# Mutations in a minibinder against a YbjN domain-containing protein

The target is a YbjN domain-containing protein from Oscillatoriales.

Target sequence: MNYENKKDSDAFKILKQFLYEEGWEPEIIEDKKACRLNCNLENISVVLYTRILSDLDQFIVYVTSSISVPKEQLNIAAEYLHRVNYGLRVASFEMNYEDGEVRCKGCIDFEGDVLSKIYIRNIIYLVLKTADYYFPGLAIVLQELKTIDEVIAELQA

Starting binder sequence: MKRRKARRVSKSLLRRLIRRLGKKQNLSEDEIEFIIRQVFSLSDDDDVDSGDIYDVGFEHKKDPRIANLIVAIPIVAAEEQEEEEQ

Predicted structure:
Amino acid sequence: MNYENKKDSDAFKILKQFLYEEGWEPEIIEDKKACRLNCNLENISVVLYTRILSDLDQFIVYVTSSISVPKEQLNIAAEYLHRVNYGLRVASFEMNYEDGEVRCKGCIDFEGDVLSKIYIRNIIYLVLKTADYYFPGLAIVLQELKTIDEVIAELQA
Amino acid sequence: MKRRKARRVSKSLLRRLIRRLGKKQNLSEDEIEFIIRQVFSLSDDDDVDSGDIYDVGFEHKKDPRIANLIVAIPIVAAEEQEEEEQ
């Protein structure tokens, strides 16, 4: 058996094991080697989507909320997200200009190594924490309740 | 300071917030009343759990006016509860 084939198979098995050990009941999407579940976080509810990209030896984490940025607010949302991203190291926010979807992303390239449960845990929780911290401010900006400057100041206080 | 959402939101406050934020989003009176009824149906009590409120937001993800309003409700509710305590 090819080591690389065994490594890729083990990565998805390890991901599923981790999620079940956390007490979560993810929806398993076998043909994509992905898992999806709802998370009710401290400040916002989100959807966690995780996937093993076997061809690339990559582990991707996406966290989304129900926020959808309307066309006329794409530039203001982009400014908020861009200013937030400047202070991030591992996670980042992305926005699709075609449909206004915003997601918080983390990714691990594990080529040449085994994707350990510790790496899976670290990236999932970091992306969740980042999303939980910054998505609420986006909602407030989009509702025009506070300016970007006001929200950023509160987040940095 | 990290902002915390309200864990439960009273139906009285929900009605006020949905109307206020809905008008800012140019929702019709019929759309506002529909959302109020949808959210109120989530609980038989005088308040509603914020997790259940967020579920309504995901149901409306295709309509940013509604989805973004719903996401803001528990956040704004927490802020207004703190102001009332002052």

All structures and binding effects reported here are computed predictions, not measurements.

## 1. K to Y at position 5

K5, in the binder's N-terminal loop, hydrogen-bonds to target N40 and the L41 backbone and rests against E42 and N43. Predicted affinity drops sharply with this mutation. Y5 lies against L41 and E42 and forms a backbone hydrogen bond with E42, but loses the lysine's bonds. A bulky ring may fit this largely polar loop poorly.

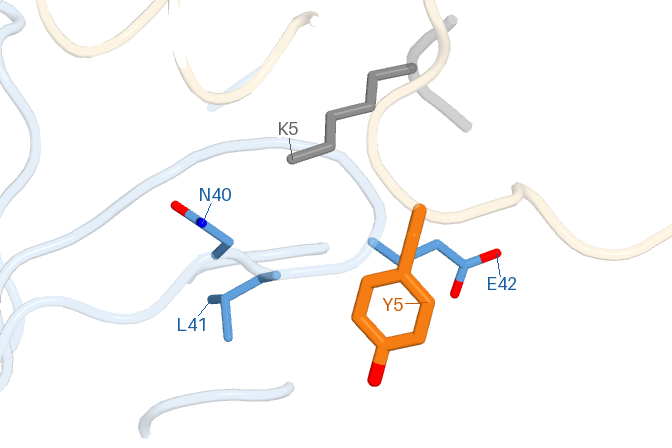
K to Y at position 5 near target N40, L41 and E42, with the old binder overlaid on the new pose (old side chain gray, new orange, target blue). Throughout, dashed lines are the polar contacts of just the one model drawn; a bond that most other predictions lack is treated as absent in the text.

## 2. K to Y at position 24

K24, in binder helix 1, lies against target E144. Predicted binding by the variant trails that of the running best. Y24 keeps the contact and adds a hydrogen bond to E144, which perhaps cannot make up for removing a positive charge beside an acidic residue.

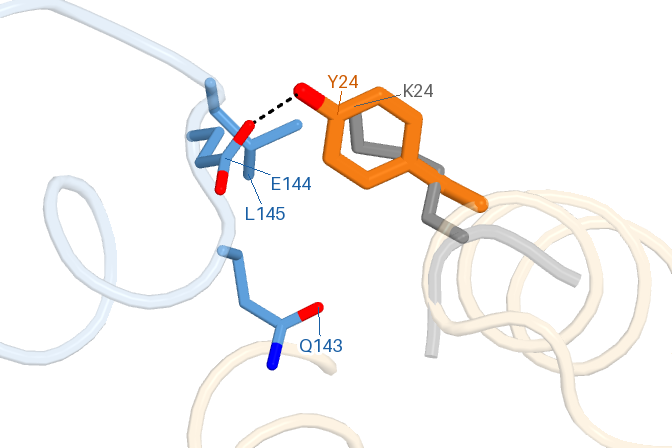
K to Y at position 24, with target Q143, E144 and L145.

## 3. N to P at position 68

N68, in binder helix 4, contacts target I67 and hydrogen-bonds to the S68 backbone. The variant is predicted to engage the target far less strongly than the running best does. P68 instead meets target A139 and L142, and bonds made by binder K5, K24 and K61 change. Proline cannot donate a hydrogen bond and probably distorts the helix.

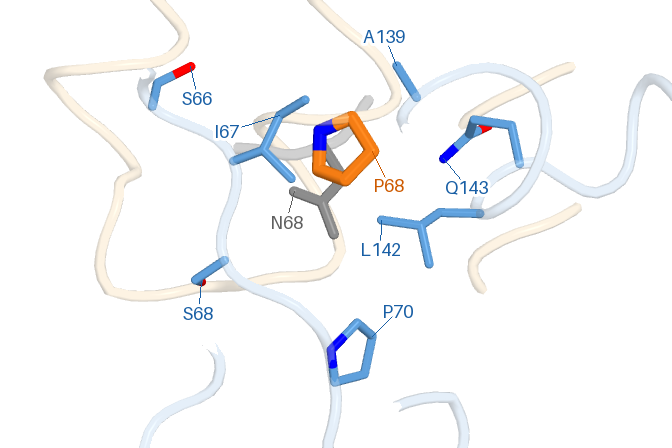
N to P at position 68, with target I67, S68, A139 and L142.

## 4. A to S at position 67

A67, in binder helix 4, only grazes target S66. Computed affinity is sharply down. The variant cannot be placed reliably on the target, so contacts offer no explanation, although serine's lower helix propensity could contribute.

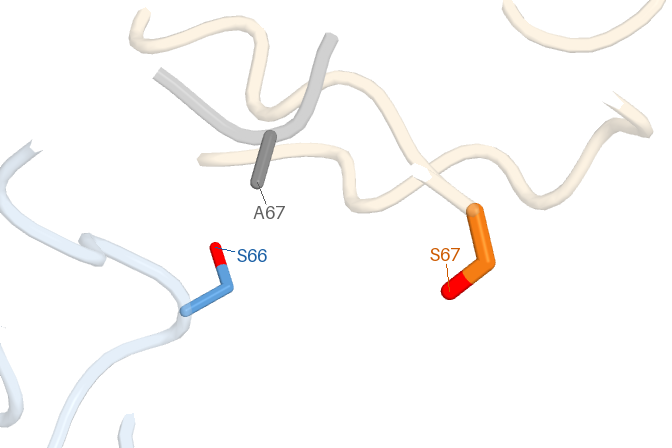
A to S at position 67 beside target S66, with the variant overlaid on the earlier pose.

## 5. Q to R at position 25

Q25, in binder helix 1, rests against target Q143. Predicted binding by the variant surpasses that of the running best. R25 forms a salt bridge with target E144 and hydrogen-bonds to Q73 and the L142 backbone. Its length and positive charge appear to suit this patch, and the variant becomes the running best.

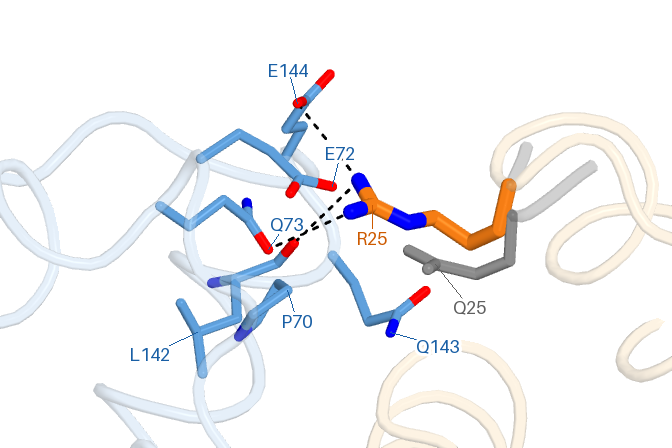
Q to R at position 25, with target Q73, L142, Q143 and E144.

## 6. M to A at position 1

M1, the binder's first residue, lies against target E154 and L155. The variant is expected to engage the target much less strongly than the running best does. No dependable bound arrangement emerges. The long nonpolar methionine may help secure the N-terminus, but there are no new contacts to test that idea against.

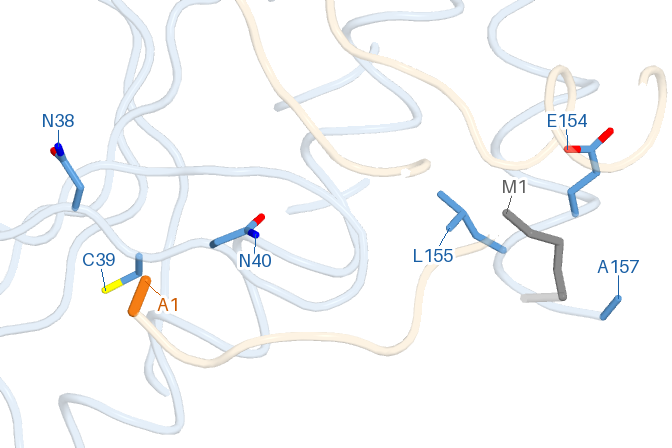
M to A at position 1 near target E154, L155 and A157, with the variant overlaid on the earlier pose.

## 7. Y to I at position 54

Y54, in binder helix 3, contacts target I44 and S45. Predicted affinity goes down. I54 touches the same residues, while binder D55 gains a hydrogen bond to S45 and binder R4 and K61 lose their salt bridges. A branched, purely nonpolar side chain may be a poor partner for S45.

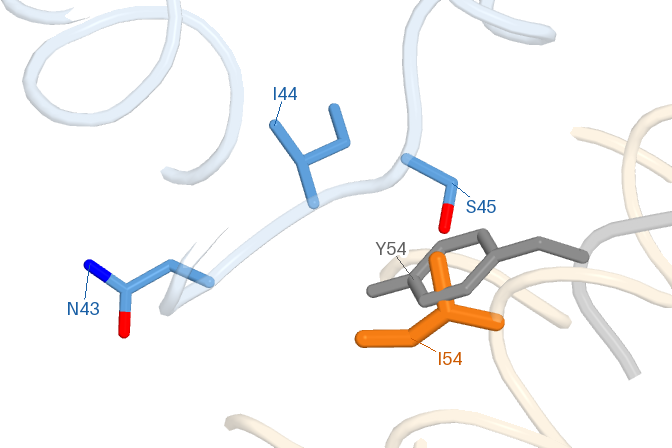
Y to I at position 54, with target N43, I44 and S45.

## 8. R to H at position 4 and K to V at position 5

In the binder's N-terminal loop, R4 forms a salt bridge with target E42, while K5 bonds to N40 and the L41 backbone and touches N43. Predicted binding by the variant resembles that of the running best, which is retained. H4 makes no persistent contact, and V5 keeps only N43. The lost bonds thus seem dispensable here, so their loss alone is unlikely to explain variant 1.

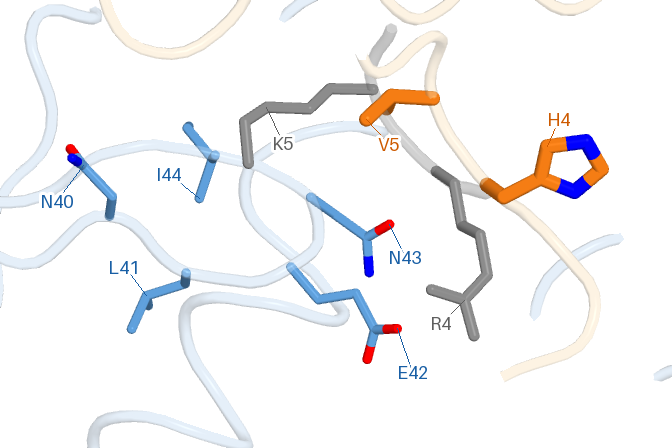
R to H at position 4 and K to V at position 5, with target N40 through I44.

## 9. G to H at position 57 and K to L at position 61

G57, in binder helix 3, brushes target S66. K61, in the following loop, contacts target S66, hydrogen-bonds with S65 and S68, and forms a salt bridge with E101. The variant is modelled to engage the target far less strongly than the running best does. Neither new residue holds a lasting contact, and the binder shifts. Crowding by histidine, loss of the lysine's polar bonds, or both could be responsible.

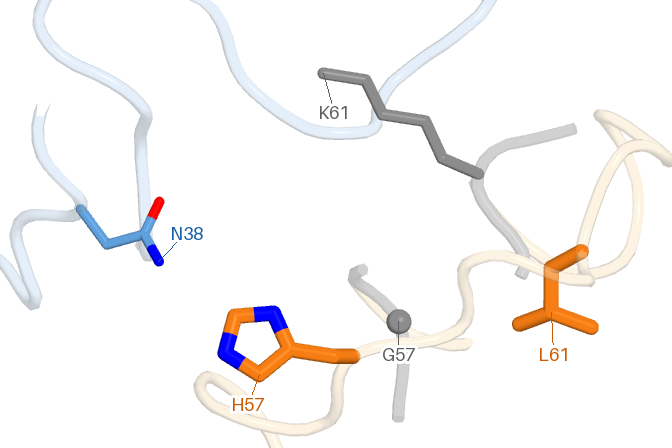
G to H at position 57 and K to L at position 61, with target N38 and the old binder overlaid on the new pose.

## 10. K to L at position 5 and N to T at position 68

Binder K5 bonds to target N40 and L41 and touches N43, while N68 bonds to target S68 and Q143. Computed affinity falls steeply. L5 only leans on E42, and binder R4 loses its salt bridge there. T68 keeps the S68 bond and touches L142, but drops the Q143 bond. Branched threonine may disturb helix 4, though the two mutations cannot be judged separately.

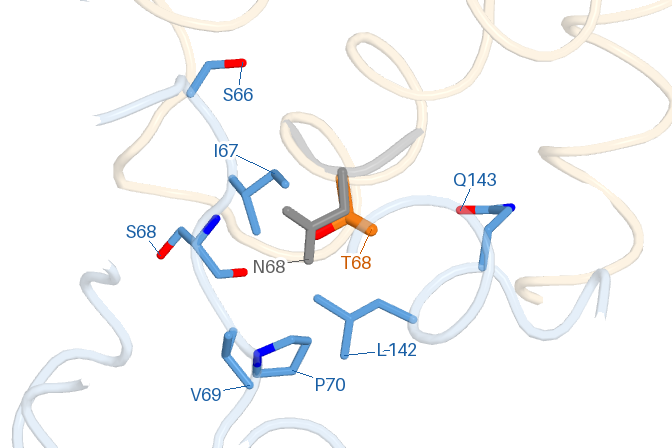
N to T at position 68, with target I67, S68, L142 and Q143.

## 11. F to Y at position 58

F58, in binder helix 3, covers target V46, V47, S65 and S66. Predicted binding by the variant falls short of that of the running best. Y58 loses V46, and nearby binder K61 lets go of S65 and S66. The added hydroxyl probably fits poorly where the plain ring sat snugly.

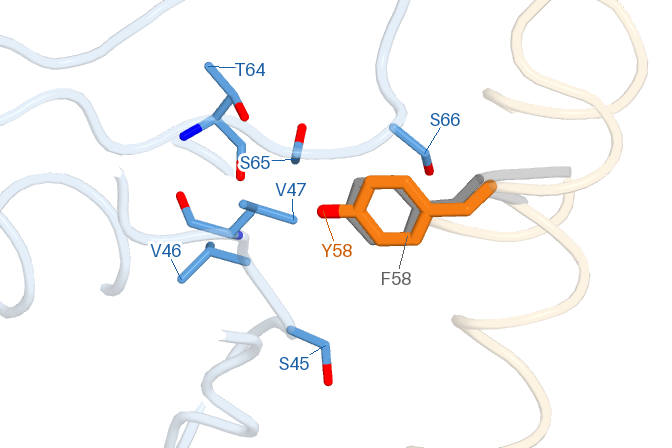
F to Y at position 58, with target V46, V47, S65 and S66.

## 12. Y to Q at position 54

Binder Y54 rests against target I44 and S45 without hydrogen-bonding to them. The variant is predicted to engage the target more strongly than the running best does, and replaces it. Q54 keeps the I44 contact and hydrogen-bonds to both the backbone and side chain of S45. Given the isoleucine result, the site seems to favor a flexible amide that can satisfy the strand's polar groups.

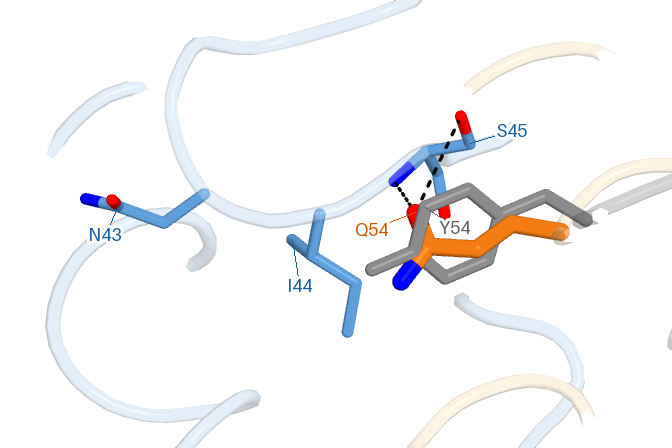
Y to Q at position 54, with target N43, I44 and S45.

## 13. G to S at position 51

G51, in binder helix 3, makes only glancing contact with target N40 and S45. Predicted affinity is essentially flat, and the mutation is not kept. S51 settles against N40, and binder R25 rearranges its contacts. There appears to be room for a small side chain, but little gain from this one.

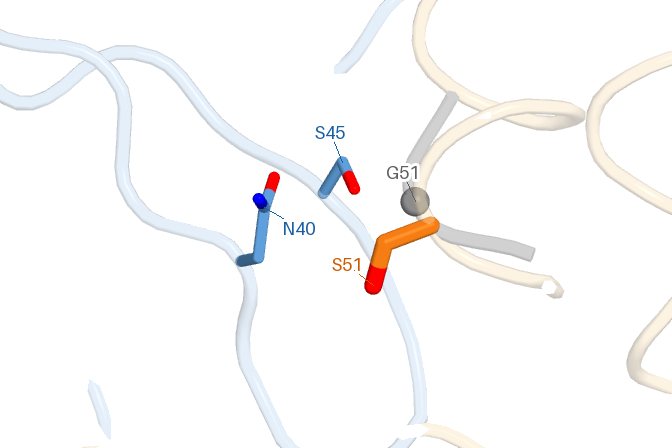
G to S at position 51, with target N40 and S45.

## 14. G to D at position 51 and G to A at position 57

Both glycines lie in binder helix 3, G51 skimming target N40 and S45, and G57 skimming S66. Predicted binding by the variant exceeds that of the running best, and both mutations are carried forward. D51 contacts N40, while A57 remains marginal. Binder D55 gains a hydrogen bond to N40 and R25 a salt bridge with E144, although R25 loses its L142 bond and Q54 its bond to the S45 side chain. Replacing the glycines may steady the helix, but neither mutation can be credited alone.

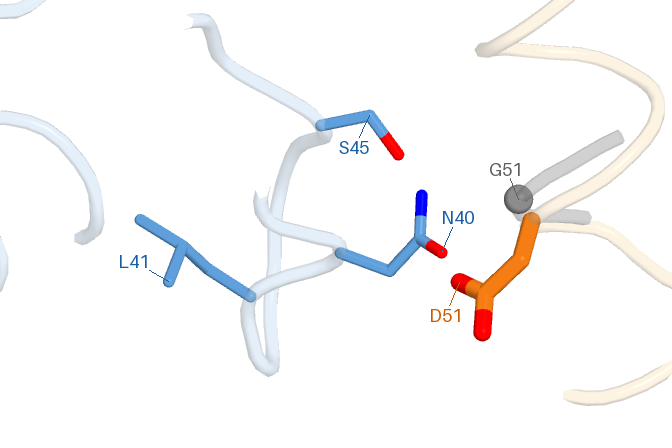
G to D at position 51, with target N40, L41 and S45.

## 15. R to K at position 3

R3, in the binder's N-terminal loop, has a backbone hydrogen bond to target N43 and a salt bridge with E154, but lies near the positive K146. The variant is expected to engage the target about as strongly as the running best does, and is set aside. K3 merely brushes N43. Lost attraction and relieved repulsion may roughly cancel.

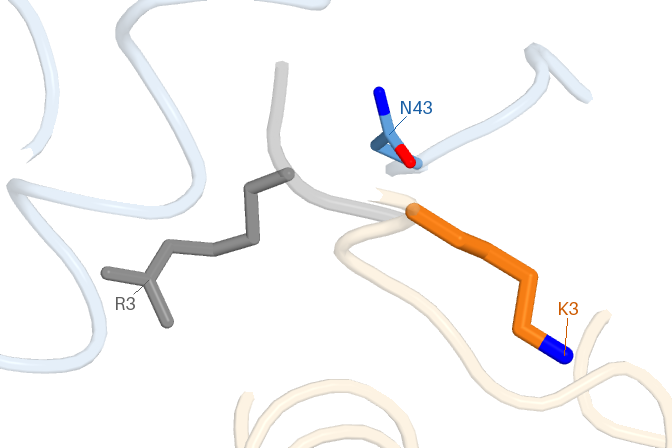
R to K at position 3 beside target N43, with the old binder overlaid on the new pose.

## 16. L to I at position 21

L21, in binder helix 1, lies against target L145. Computed affinity is about level, so leucine stays. I21 keeps that contact and also reaches Q143, suggesting that either aliphatic shape serves here.

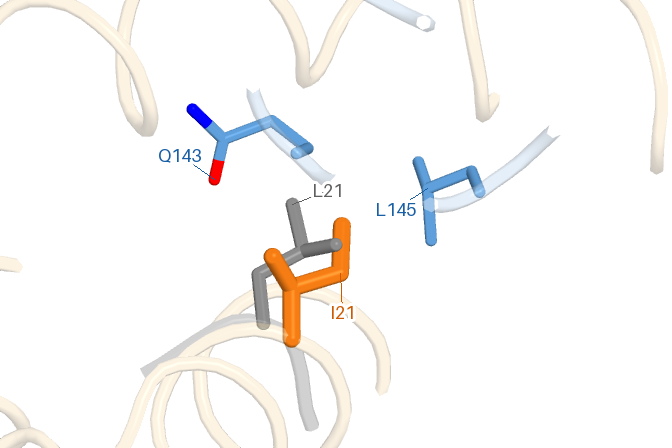
L to I at position 21, with target Q143 and L145.

## 17. K to E at position 61 and L to E at position 69

Binder K61 bonds to the target S65 backbone and contacts S66, while L69, in helix 4, hardly reaches Q143. Predicted binding by the variant trails that of the running best. Both glutamates make only faint contact, and binder N68 loses its Q143 bond. Glutamate cannot replace lysine as a hydrogen-bond donor, and this acidic target may repel the added charges. The separate effects remain unresolved.

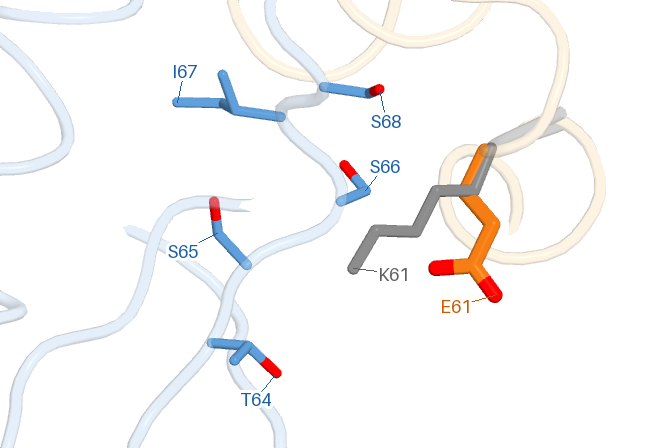
K to E at position 61, with target S65, S66 and S68.

## 18. R to K at position 7

R7, in the binder's N-terminal loop, has no sustained contact with the target. The variant is predicted to engage the target about as strongly as the running best does, and is not adopted. K7 likewise makes no lasting contact and preserves the charge, which probably explains the similarity.

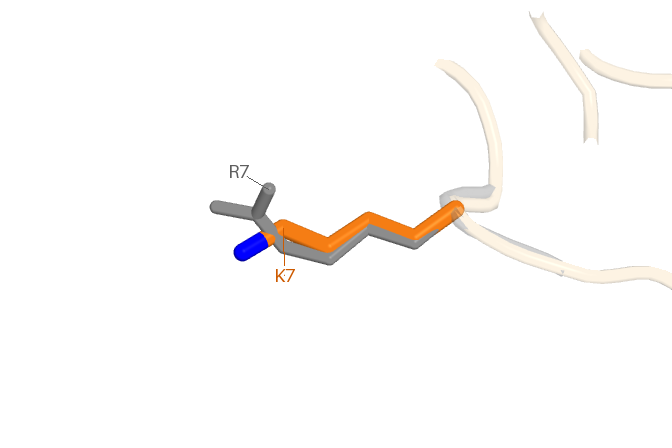
R to K at position 7, with no target residue close enough to draw.

## Final design and target preferences

The best design overall is variant 14, which carries R25, D51, Q54 and A57. It is predicted to bind far better than the starting design, and its interface is modelled with confidence.

Final binder sequence: MKRRKARRVSKSLLRRLIRRLGKKRNLSEDEIEFIIRQVFSLSDDDDVDSDDIQDVAFEHKKDPRIANLIVAIPIVAAEEQEEEEQ

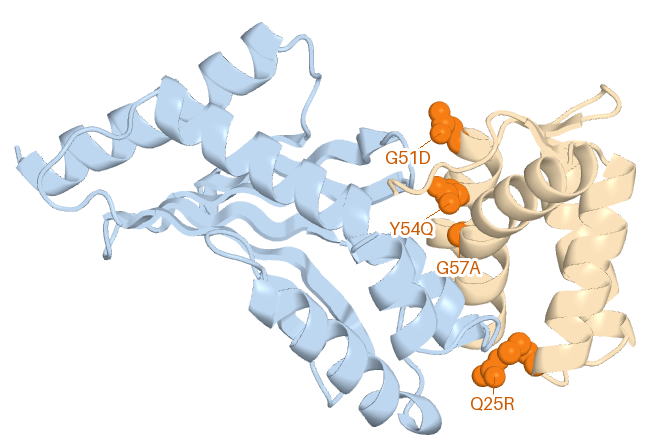
The final complex, with the target pale blue, the binder pale orange and side chains that differ from the start as orange spheres.

Along the target's N40 to V47 segment, the predictions favor an unmodified phenyl ring at binder position 58 and an amide at 54 that bonds to S45. D51, introduced together with A57, joins D55 in meeting target N40. Near target E144, they favor positive side chains at binder positions 24 and 25, with an aliphatic residue at 21 against L145.

Across the target's S65 to P70 loop, the predictions favor keeping binder K61 and N68 as hydrogen-bond donors, although K61 was only changed alongside other residues. Binder P64, V71 and I75 supply nonpolar contacts with target P70, I44, and P136 and I140, respectively, but were never varied. M1 and A67 also appear worth keeping, whereas positions 3 and 7 tolerate lysine.

The predictions disfavor tyrosine at binder positions 5, 24 and 58, isoleucine at 54, proline at 68, serine at 67 and alanine at 1. They also disfavor the pairs H57 with L61, L5 with T68, and E61 with E69.